# Shaping a minibinder for a DUF1569 domain-containing protein

This site on a DUF1569 domain-containing protein asks a binder to handle two kinds of chemistry at once. A greasy patch of leucine, isoleucine, proline and phenylalanine lies beside a polar rim bearing lysine and arginine. Covering hydrocarbon is generally favorable, whereas polar groups that give up water need well-placed partners in return.

Target sequence: MKSLFNPADRESLSHRLAALEPDAQRQWGKMDPAQMLKHCSIALGDLLGDRSVKQAFLGKLITPLIRGQIFGEKPFRRNSPTDPIYVVSDLQDFEAERTRLATLIDRVVQRGAAKTEGRVHPFFGRLSGDQWGRLIYKHFDHHLRQFGV

Starting minibinder, 71 residues: QTRAEIYAEVQIYKGLVVNHVEDKLDDLLDGSAEGKAEKKRLMKIARKIIKEIFDGFFRAMVAAEEAKQAQ

Predicted structure:
Amino acid sequence: MKSLFNPADRESLSHRLAALEPDAQRQWGKMDPAQMLKHCSIALGDLLGDRSVKQAFLGKLITPLIRGQIFGEKPFRRNSPTDPIYVVSDLQDFEAERTRLATLIDRVVQRGAAKTEGRVHPFFGRLSGDQWGRLIYKHFDHHLRQFGV
Amino acid sequence: QTRAEIYAEVQIYKGLVVNHVEDKLDDLLDGSAEGKAEKKRLMKIARKIIKEIFDGFFRAMVAAEEAKQAQ
């Protein structure tokens, strides 16, 4: 199982992030590389407690059915759904956003799985530290693949 | 919660369920030409059924929200 809280997996993500070019060709979706970096930073900001988060109502019904898919080893599929509130459509500074995301990743890793334990995801609800590590890894892997890295 | 927000929530979970079915079909079918053709056929059926179910969820959530707003 890959996880952000595994040092080798985090280092692999960091190397892939460093290899991302500002003009990388997207394989799917509508965001450019800088917009994708901002999108990921928003998700980590929510986890770090930047805003109050409650699970969506339908998620209580659906999440138990799809847990294996969400937290398993298989990468997310292309064009996996994204909440419109996380879509970034305006111009972003690529180098500033790459630095910001790297900083946020370091903060989450420094806190570790124990301090991430029990925090609420807007769609999947209360997650363990292990589930958070797997979900964050898969989310970053998905968007790095989106740009060929 | 607005109608647009309800719609967005429904579409997110609908997409996740479609992806889940596709993952299960990948586990059950091989990568042969026959397996790929069968997956395409089954996914067409699954998407139609899932759409009908999630259209129902959307209508129920809109109705519940409208009843809540009327209180």

The binder's first helix spans both regions. Its Ile12, Tyr13 and Leu16 cover the patch, Glu9 hydrogen-bonds to the target backbone, and Glu22, Asp23 and Asp26 form salt bridges at the rim. Its second helix adds Phe54 and Phe57. All structures and effects on binding here are computed rather than measured, with each verdict reflecting how a structure prediction model rates the interface.

## Variant 1

With Glu9Tyr, Asn19Tyr and Glu22Asp, the binder is predicted to bind far worse than the starting design. Originally, Glu9 hydrogen-bonds to the backbone of target Phe57 and Leu58, Asn19 to target Ser80, and Glu22 pairs with target Arg77. Bulky rings and a shorter acid may spoil these links, but the variant cannot be placed reliably, so its contacts are unknown.

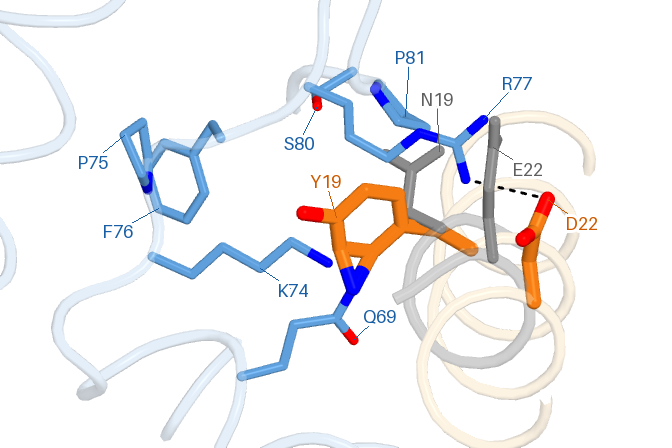
Asn19Tyr and Glu22Asp near target Arg77 and Ser80, with old side chains gray, new ones orange and target residues blue. The close-ups each come from a single predicted structure, whose polar contacts are dashed; the discussion ignores those that don't recur across predictions.

## Variant 2

Together, Asp23Gln and Phe54Met are expected to hurt. The first removes the charge that pairs with target Lys74 and Arg77, and the second replaces a ring resting on target Leu58 and Ile62 with a flexible chain. Either could matter, and no trustworthy complex emerges to tell them apart.

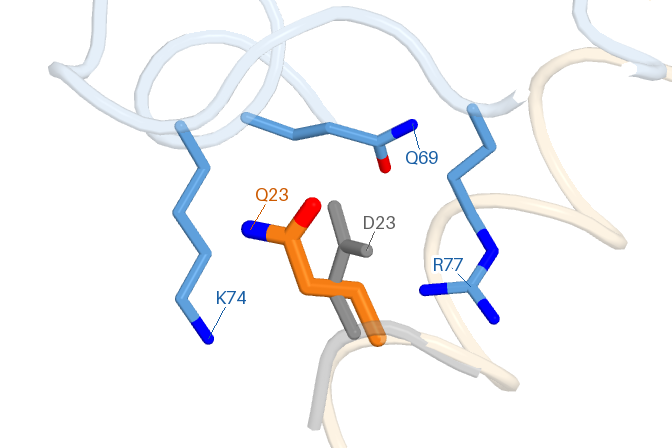
Asp23Gln beside target Gln69, Lys74 and Arg77.

## Variant 3

The combination of Asn19Asp, His20Asn and Asp23Asn is predicted to bind better, and it becomes the best design so far. Asp19 stays against target Arg77, though without the hydrogen bond to Ser80. Asn20 still touches target Ile66 and adds a backbone hydrogen bond to Gln69. Asn23 trades its salt bridges for a hydrogen bond to target Arg77, while binder Asp27 picks up target Lys74.

Farther along, binder Ile12 exchanges target Pro81 and Thr82 for Ile85. Moving a negative charge by one helical turn may suit the rim, but no single substitution can be credited.

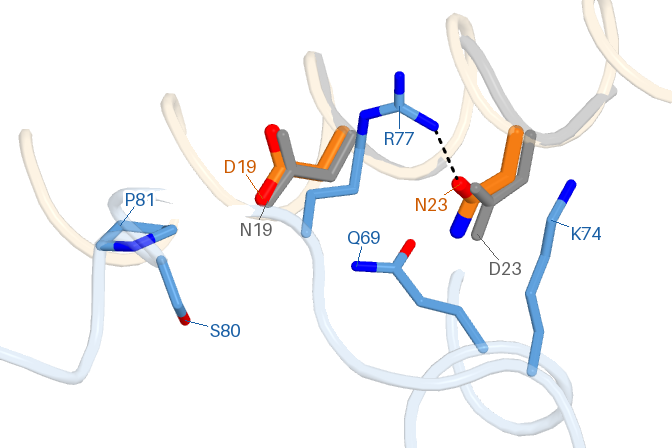
Asp23Asn and Asn19Asp with target Lys74, Arg77 and Ser80.

## Variant 4

Glu9Arg, Asp19Gln and Phe57Met are computed to be strongly unfavorable relative to variant 3. Glu9 hydrogen-bonds to the backbone at the start of a target helix, where exposed NH groups typically welcome an acid and would suit arginine poorly. The binder also loses a charge beside target Arg77 and a ring on target Leu58 and Leu61. Its new placement is uncertain.

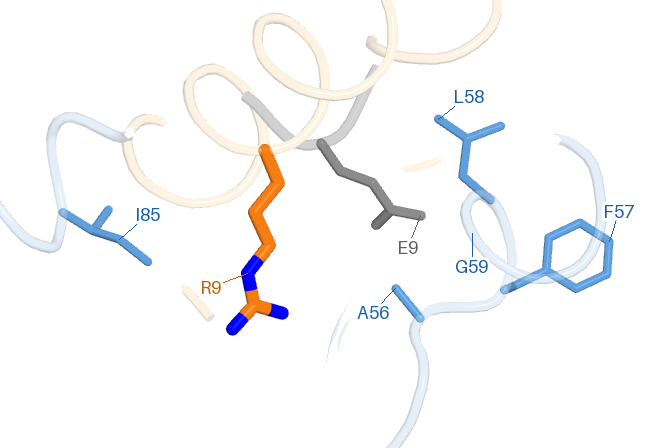
Glu9Arg near target Ala56, Phe57 and Leu58.

## Variant 5

A design carrying Glu9Arg, Asn20Ser and Glu22Ser is far inferior by the score. Besides reversing the charge at position 9, it shortens the side chain touching target Ile66 and removes an acid paired with target Arg77. No dependable arrangement is found, perhaps because both ends of the interface lose polar anchors.

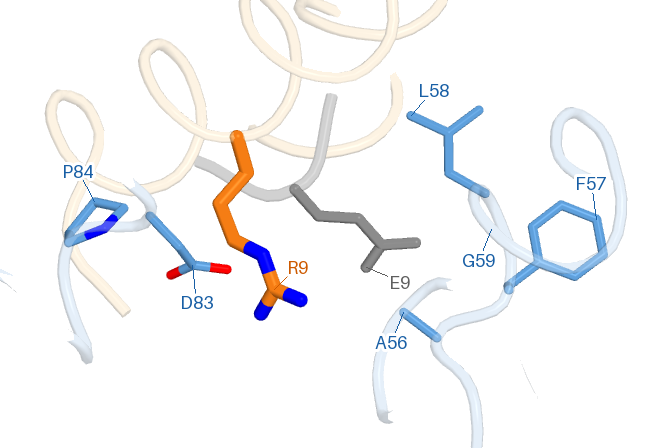
Glu9Arg with target Phe57, Leu58, Asp83 and Pro84.

## Variant 6

Introducing Ile12Lys, Asp19Asn and Asn20His is expected to hurt badly. The last two restore starting residues, while the first puts a charge where isoleucine touches target Ile85 and Phe123. Burying lysine among hydrocarbons is costly, which makes it a plausible cause, although the modelled complex is too uncertain to confirm this.

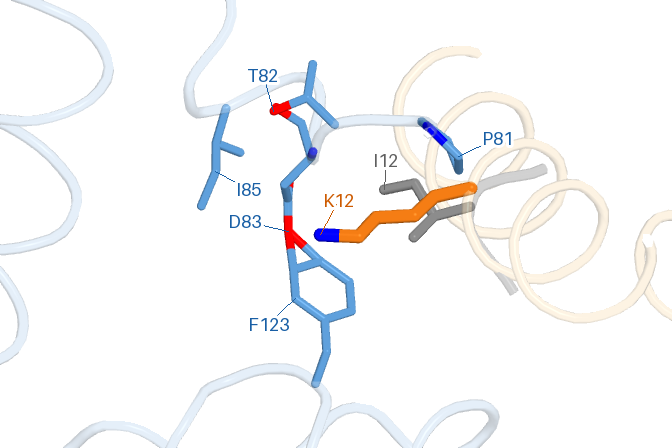
Ile12Lys among target Pro81, Ile85 and Phe123.

## Variant 7

Arg3Glu, Ile12Phe and Tyr13Phe give a design that is superior by the score, and all three are carried forward. Phe12 spreads across the target loop from Pro81 to Pro84 and reaches Phe123 and Phe124, a broader footprint than isoleucine's. Phe13 gives up tyrosine's hydrogen bond to the backbone of target Phe123, but keeps most of its packing and adds target Phe124.

Binder Val10 and Leu16 also gain contact with target Leu58 and Ile70, respectively. Position 3 has no lasting contact before or after, so fuller coverage of the greasy patch seems the likeliest explanation.

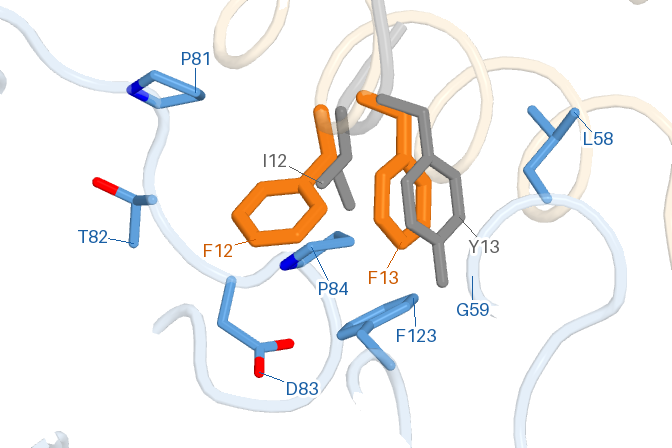
Tyr13Phe and Ile12Phe against target Leu58, Pro81, Pro84 and Phe123.

## Variant 8

With Glu9Met, Phe13Arg and Phe54Lys, predicted binding is far worse than for variant 7. Both replaced rings rest on target Ile62, so their positions probably tolerate charges poorly. Methionine also cannot reproduce glutamate's hydrogen bond to the backbone of target Leu58. Where this variant would sit is unresolved.

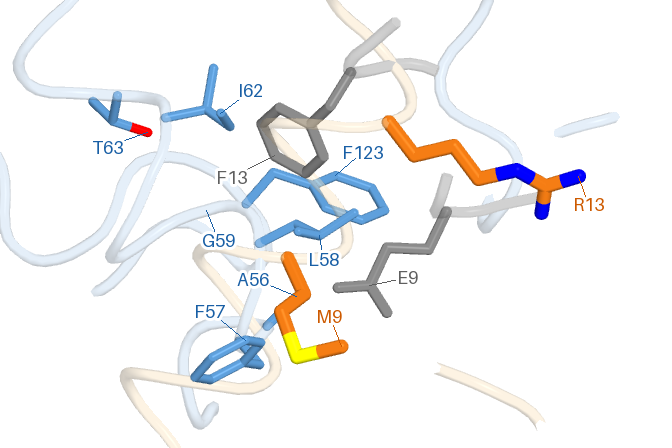
Phe13Arg and Glu9Met laid onto the earlier design's pose, near target Leu58, Ile62 and Phe123.

## Variant 9

The set Phe13Asn, Glu22Gly and Phe54Ser is computed to be highly unfavorable. Small polar groups replace rings that cover target Ile62 and its neighbors, while glycine removes a salt bridge to target Arg77 and may loosen the helix. Without a credible complex, these remain inferences from the old contacts.

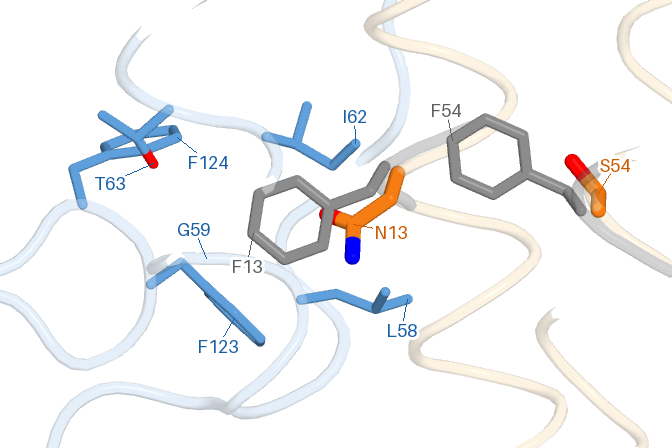
Phe13Asn and Phe54Ser superimposed on the earlier design's pose, with target Leu58, Ile62 and Phe124.

## Variant 10

Leu16Thr, Lys39Asn and Phe54Met are expected to hurt considerably. Leu16 nestles among target Ile66, Ile70, Pro81 and Phe124, whereas the shorter threonine only grazes Ile66, Gln69 and Pro81. Met54 retains contact with target Ile62, and Asn39 removes a positive charge near target Arg77. Lost packing around position 16 probably outweighs any relief from repulsion.

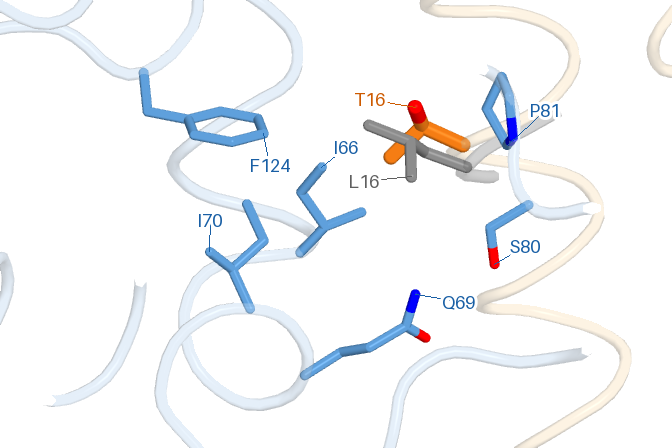
Leu16Thr facing target Ile66, Ile70, Pro81 and Phe124.

## Variant 11

After Glu9Pro, Phe13Asp and Asp19Pro, the design is predicted to bind much worse. Proline lacks the backbone NH that a helix needs, and here it replaces residues that hydrogen-bond to target Leu58 and Ser80 in the best design so far. Aspartate would meanwhile face the greasy patch. Any of these might explain why no convincing binding geometry appears.

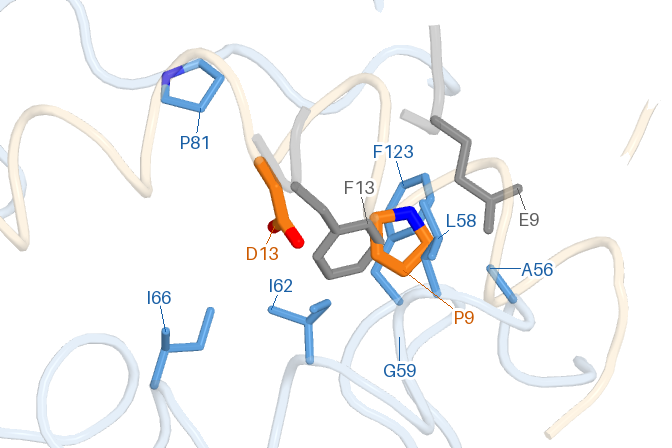
Glu9Pro and Phe13Asp overlaid on the earlier design's pose, beside target Leu58, Ile62 and Phe123.

## Variant 12

Combining Glu9Asp, Phe12Leu and Phe54Trp yields a design that is markedly inferior by the score. Each substitution preserves chemical character but alters size. Aspartate may fall short of the target Leu58 backbone, leucine may cover less of the target loop, and tryptophan may crowd target Ile62. The predicted structure is too doubtful to distinguish these possibilities.

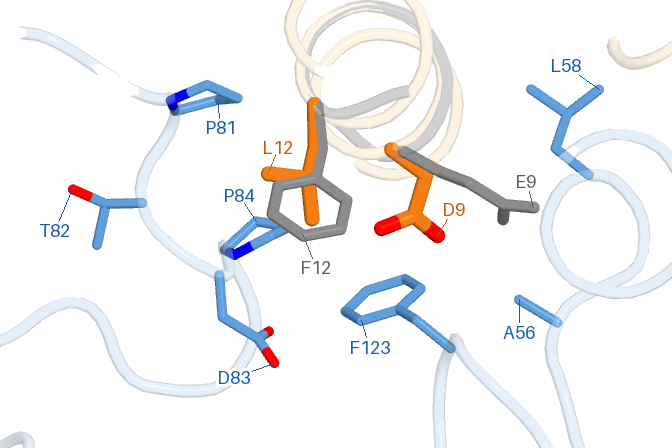
Phe12Leu and Glu9Asp placed on the earlier design's pose, near target Leu58, Pro81 and Phe123.

## Variant 13

Phe13Tyr, Glu22Ala and Lys36Arg are computed to be very unfavorable. Tyr13 gains hydrogen bonds to the backbone of target Gly59 and Phe123 but loses touch with Phe124, and binder Val10 leaves target Leu58. Ala22 still touches target Arg77 but cannot form a salt bridge, while position 36 stays off the interface. The added hydrogen bonds apparently fail to repay the lost packing and charge pairing.

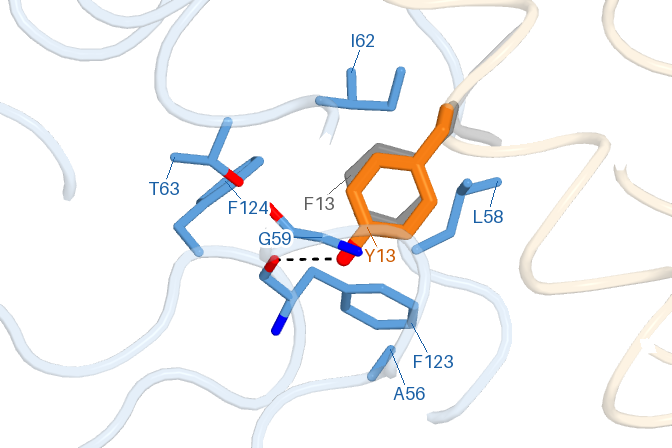
Phe13Tyr with target Gly59, Phe123 and Phe124.

## Variant 14

The binder with Phe13Tyr, Asp19Asn and Glu52Ser is predicted to bind worse. Tyr13 again trades contact with target Phe124 for backbone hydrogen bonds. Asn19 keeps its contacts with target Arg77 and Ser80 but has no charge, and position 52 makes no steady contact. The hydrogen bond to target Gln69 shifts from binder Asn20 to Asn23. Alongside variants 7 and 13, this suggests a preference for phenylalanine at position 13, though that exchange is never tested alone.

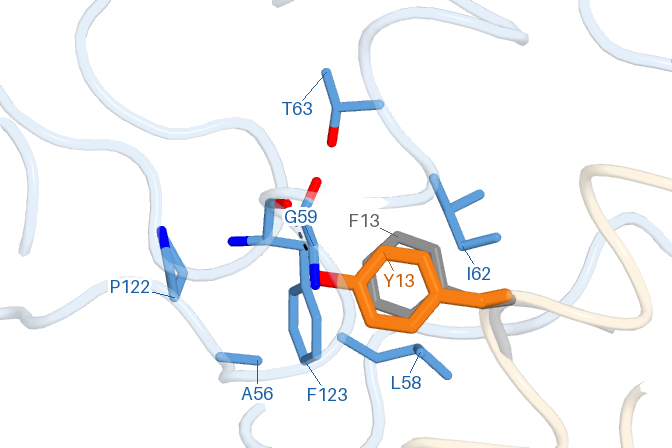
Phe13Tyr near target Ala56, Gly59, Ile62 and Phe123.

## Variant 15

Ala8Gly and Phe58Tyr are expected to help, and both join the best design so far. Alanine's methyl group rests on target Pro84, which glycine scarcely reaches. Binder position 58 has no persistent target contact with either ring. The contacts do not explain this gain.

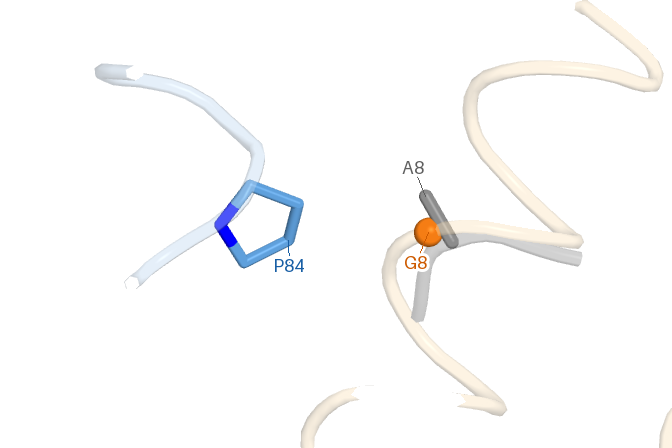
Ala8Gly next to target Pro84.

## Variant 16

Glu9Leu with Leu16Ile is far inferior to variant 15 by the score. Leucine's side chain cannot hydrogen-bond to the backbone of target Phe57 and Leu58. Isoleucine branches closer to the backbone than leucine does and may fit less well between target Ile66, Ile70 and Phe124. No reliable placement is available to apportion the loss.

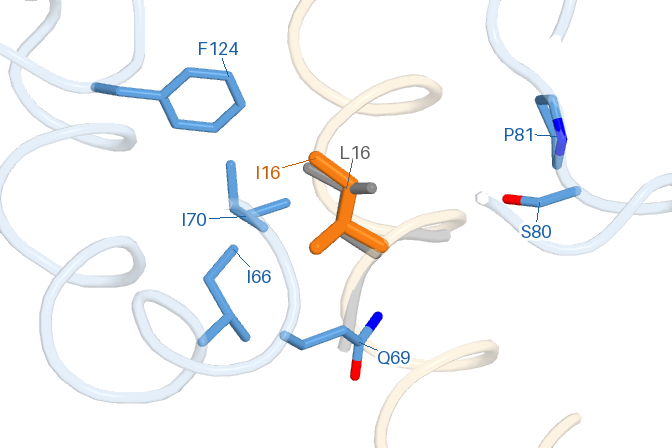
Leu16Ile among target Ile66, Ile70 and Phe124.

## Variant 17

Making Phe12Met, Gly15Asp and Phe54His is computed to be strongly unfavorable. Of the broad target surface under Phe12, methionine retains only Pro81 and Phe123. Asp15 meets target Pro81 more fully than glycine does, but His54 lets go of target Leu58 and Ile62. Binder Phe13 also loses target Gly59, Phe123 and Phe124 while gaining Leu61, suggesting that the binder's rings depend on one another for their seating.

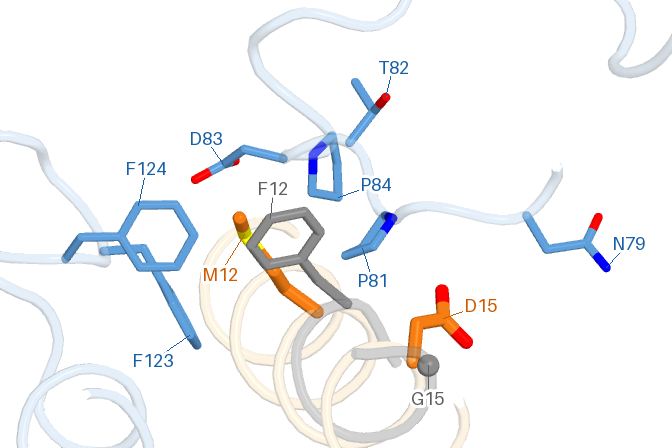
Phe12Met and Gly15Asp beside target Pro81, Pro84 and Phe123.

## Variant 18

The pair Asp19Tyr and Glu22Asn is expected to hurt greatly. Both original acids lie against target Arg77, with Glu22 forming a salt bridge and Asp19 also hydrogen-bonding to target Ser80. The variant finds no well-defined position despite retaining its hydrophobic residues, which suggests that the rim matters too.

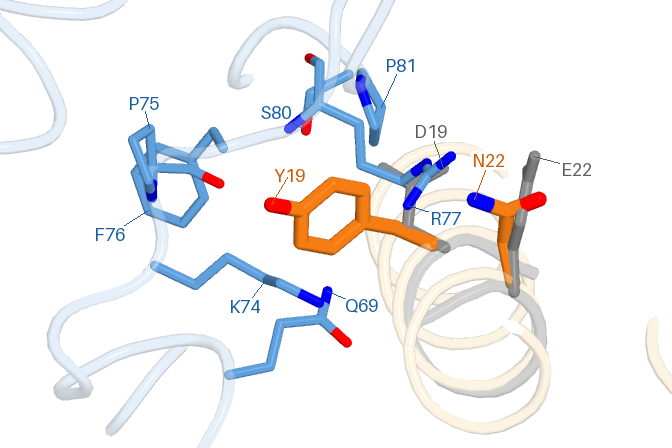
Asp19Tyr and Glu22Asn laid over the earlier design's pose, near target Arg77 and Ser80.

## Variant 19

With Phe12Tyr, Asp26Tyr and Asp27Glu, the design is predicted to bind far worse. Tyr12 touches the same target residues as phenylalanine. However, Tyr26 loses the salt bridge to target Arg77, and Glu27, though still acidic, loses the one to target Lys74. These broken pairs are the visible suspects, although burying a hydroxyl at position 12 could contribute.

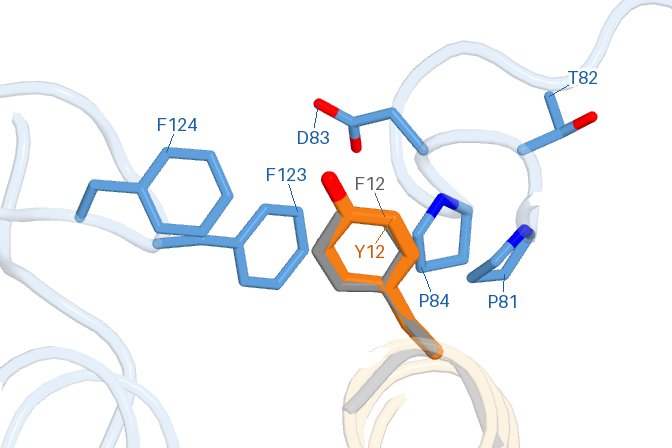
Phe12Tyr against target Pro81, Pro84, Phe123 and Phe124.

## The final design

The best design overall is variant 15, predicted to bind far better than the start and modelled with a confident interface. It carries Arg3Glu, Ala8Gly, Ile12Phe, Tyr13Phe, Asn19Asp, His20Asn, Asp23Asn and Phe58Tyr.

Final sequence: QTEAEIYGEVQFFKGLVVDNVENKLDDLLDGSAEGKAEKKRLMKIARKIIKEIFDGFYRAMVAAEEAKQAQ

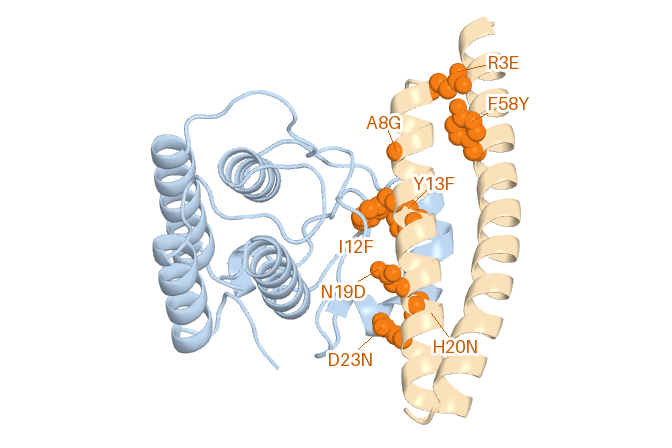
The whole final complex, with the target pale blue, the binder pale orange and side chains that differ from the start as orange spheres.

## What this target wants from a binder

The predictions favor a closely fitted hydrophobic center. Phenylalanine at binder position 12 covers the target loop from Pro81 to Pro84, phenylalanine at 13 spans target Leu58, Ile62, Phe123 and Phe124, and leucine at 16 reaches target Ile66 and Ile70. From the second helix, binder Phe54, Phe57 and Met61 close around target Leu58.

On either side, they favor precise polar partners. Binder Glu9 meets the backbone of target Phe57 and Leu58. Acids at binder positions 19, 22 and 26 join neutral Asn23 around target Arg77, while binder Asp27 pairs with target Lys74 and binder Asn20 hydrogen-bonds to target Gln69.

The predictions discourage charged or small polar residues in the center, prolines in the first helix, replacing Glu9, and stripping the final design's acids from the rim. Even conservative changes of length or branching appear in designs that fare poorly. Because every variant combines substitutions, these preferences are better supported as a pattern than as rules for single positions.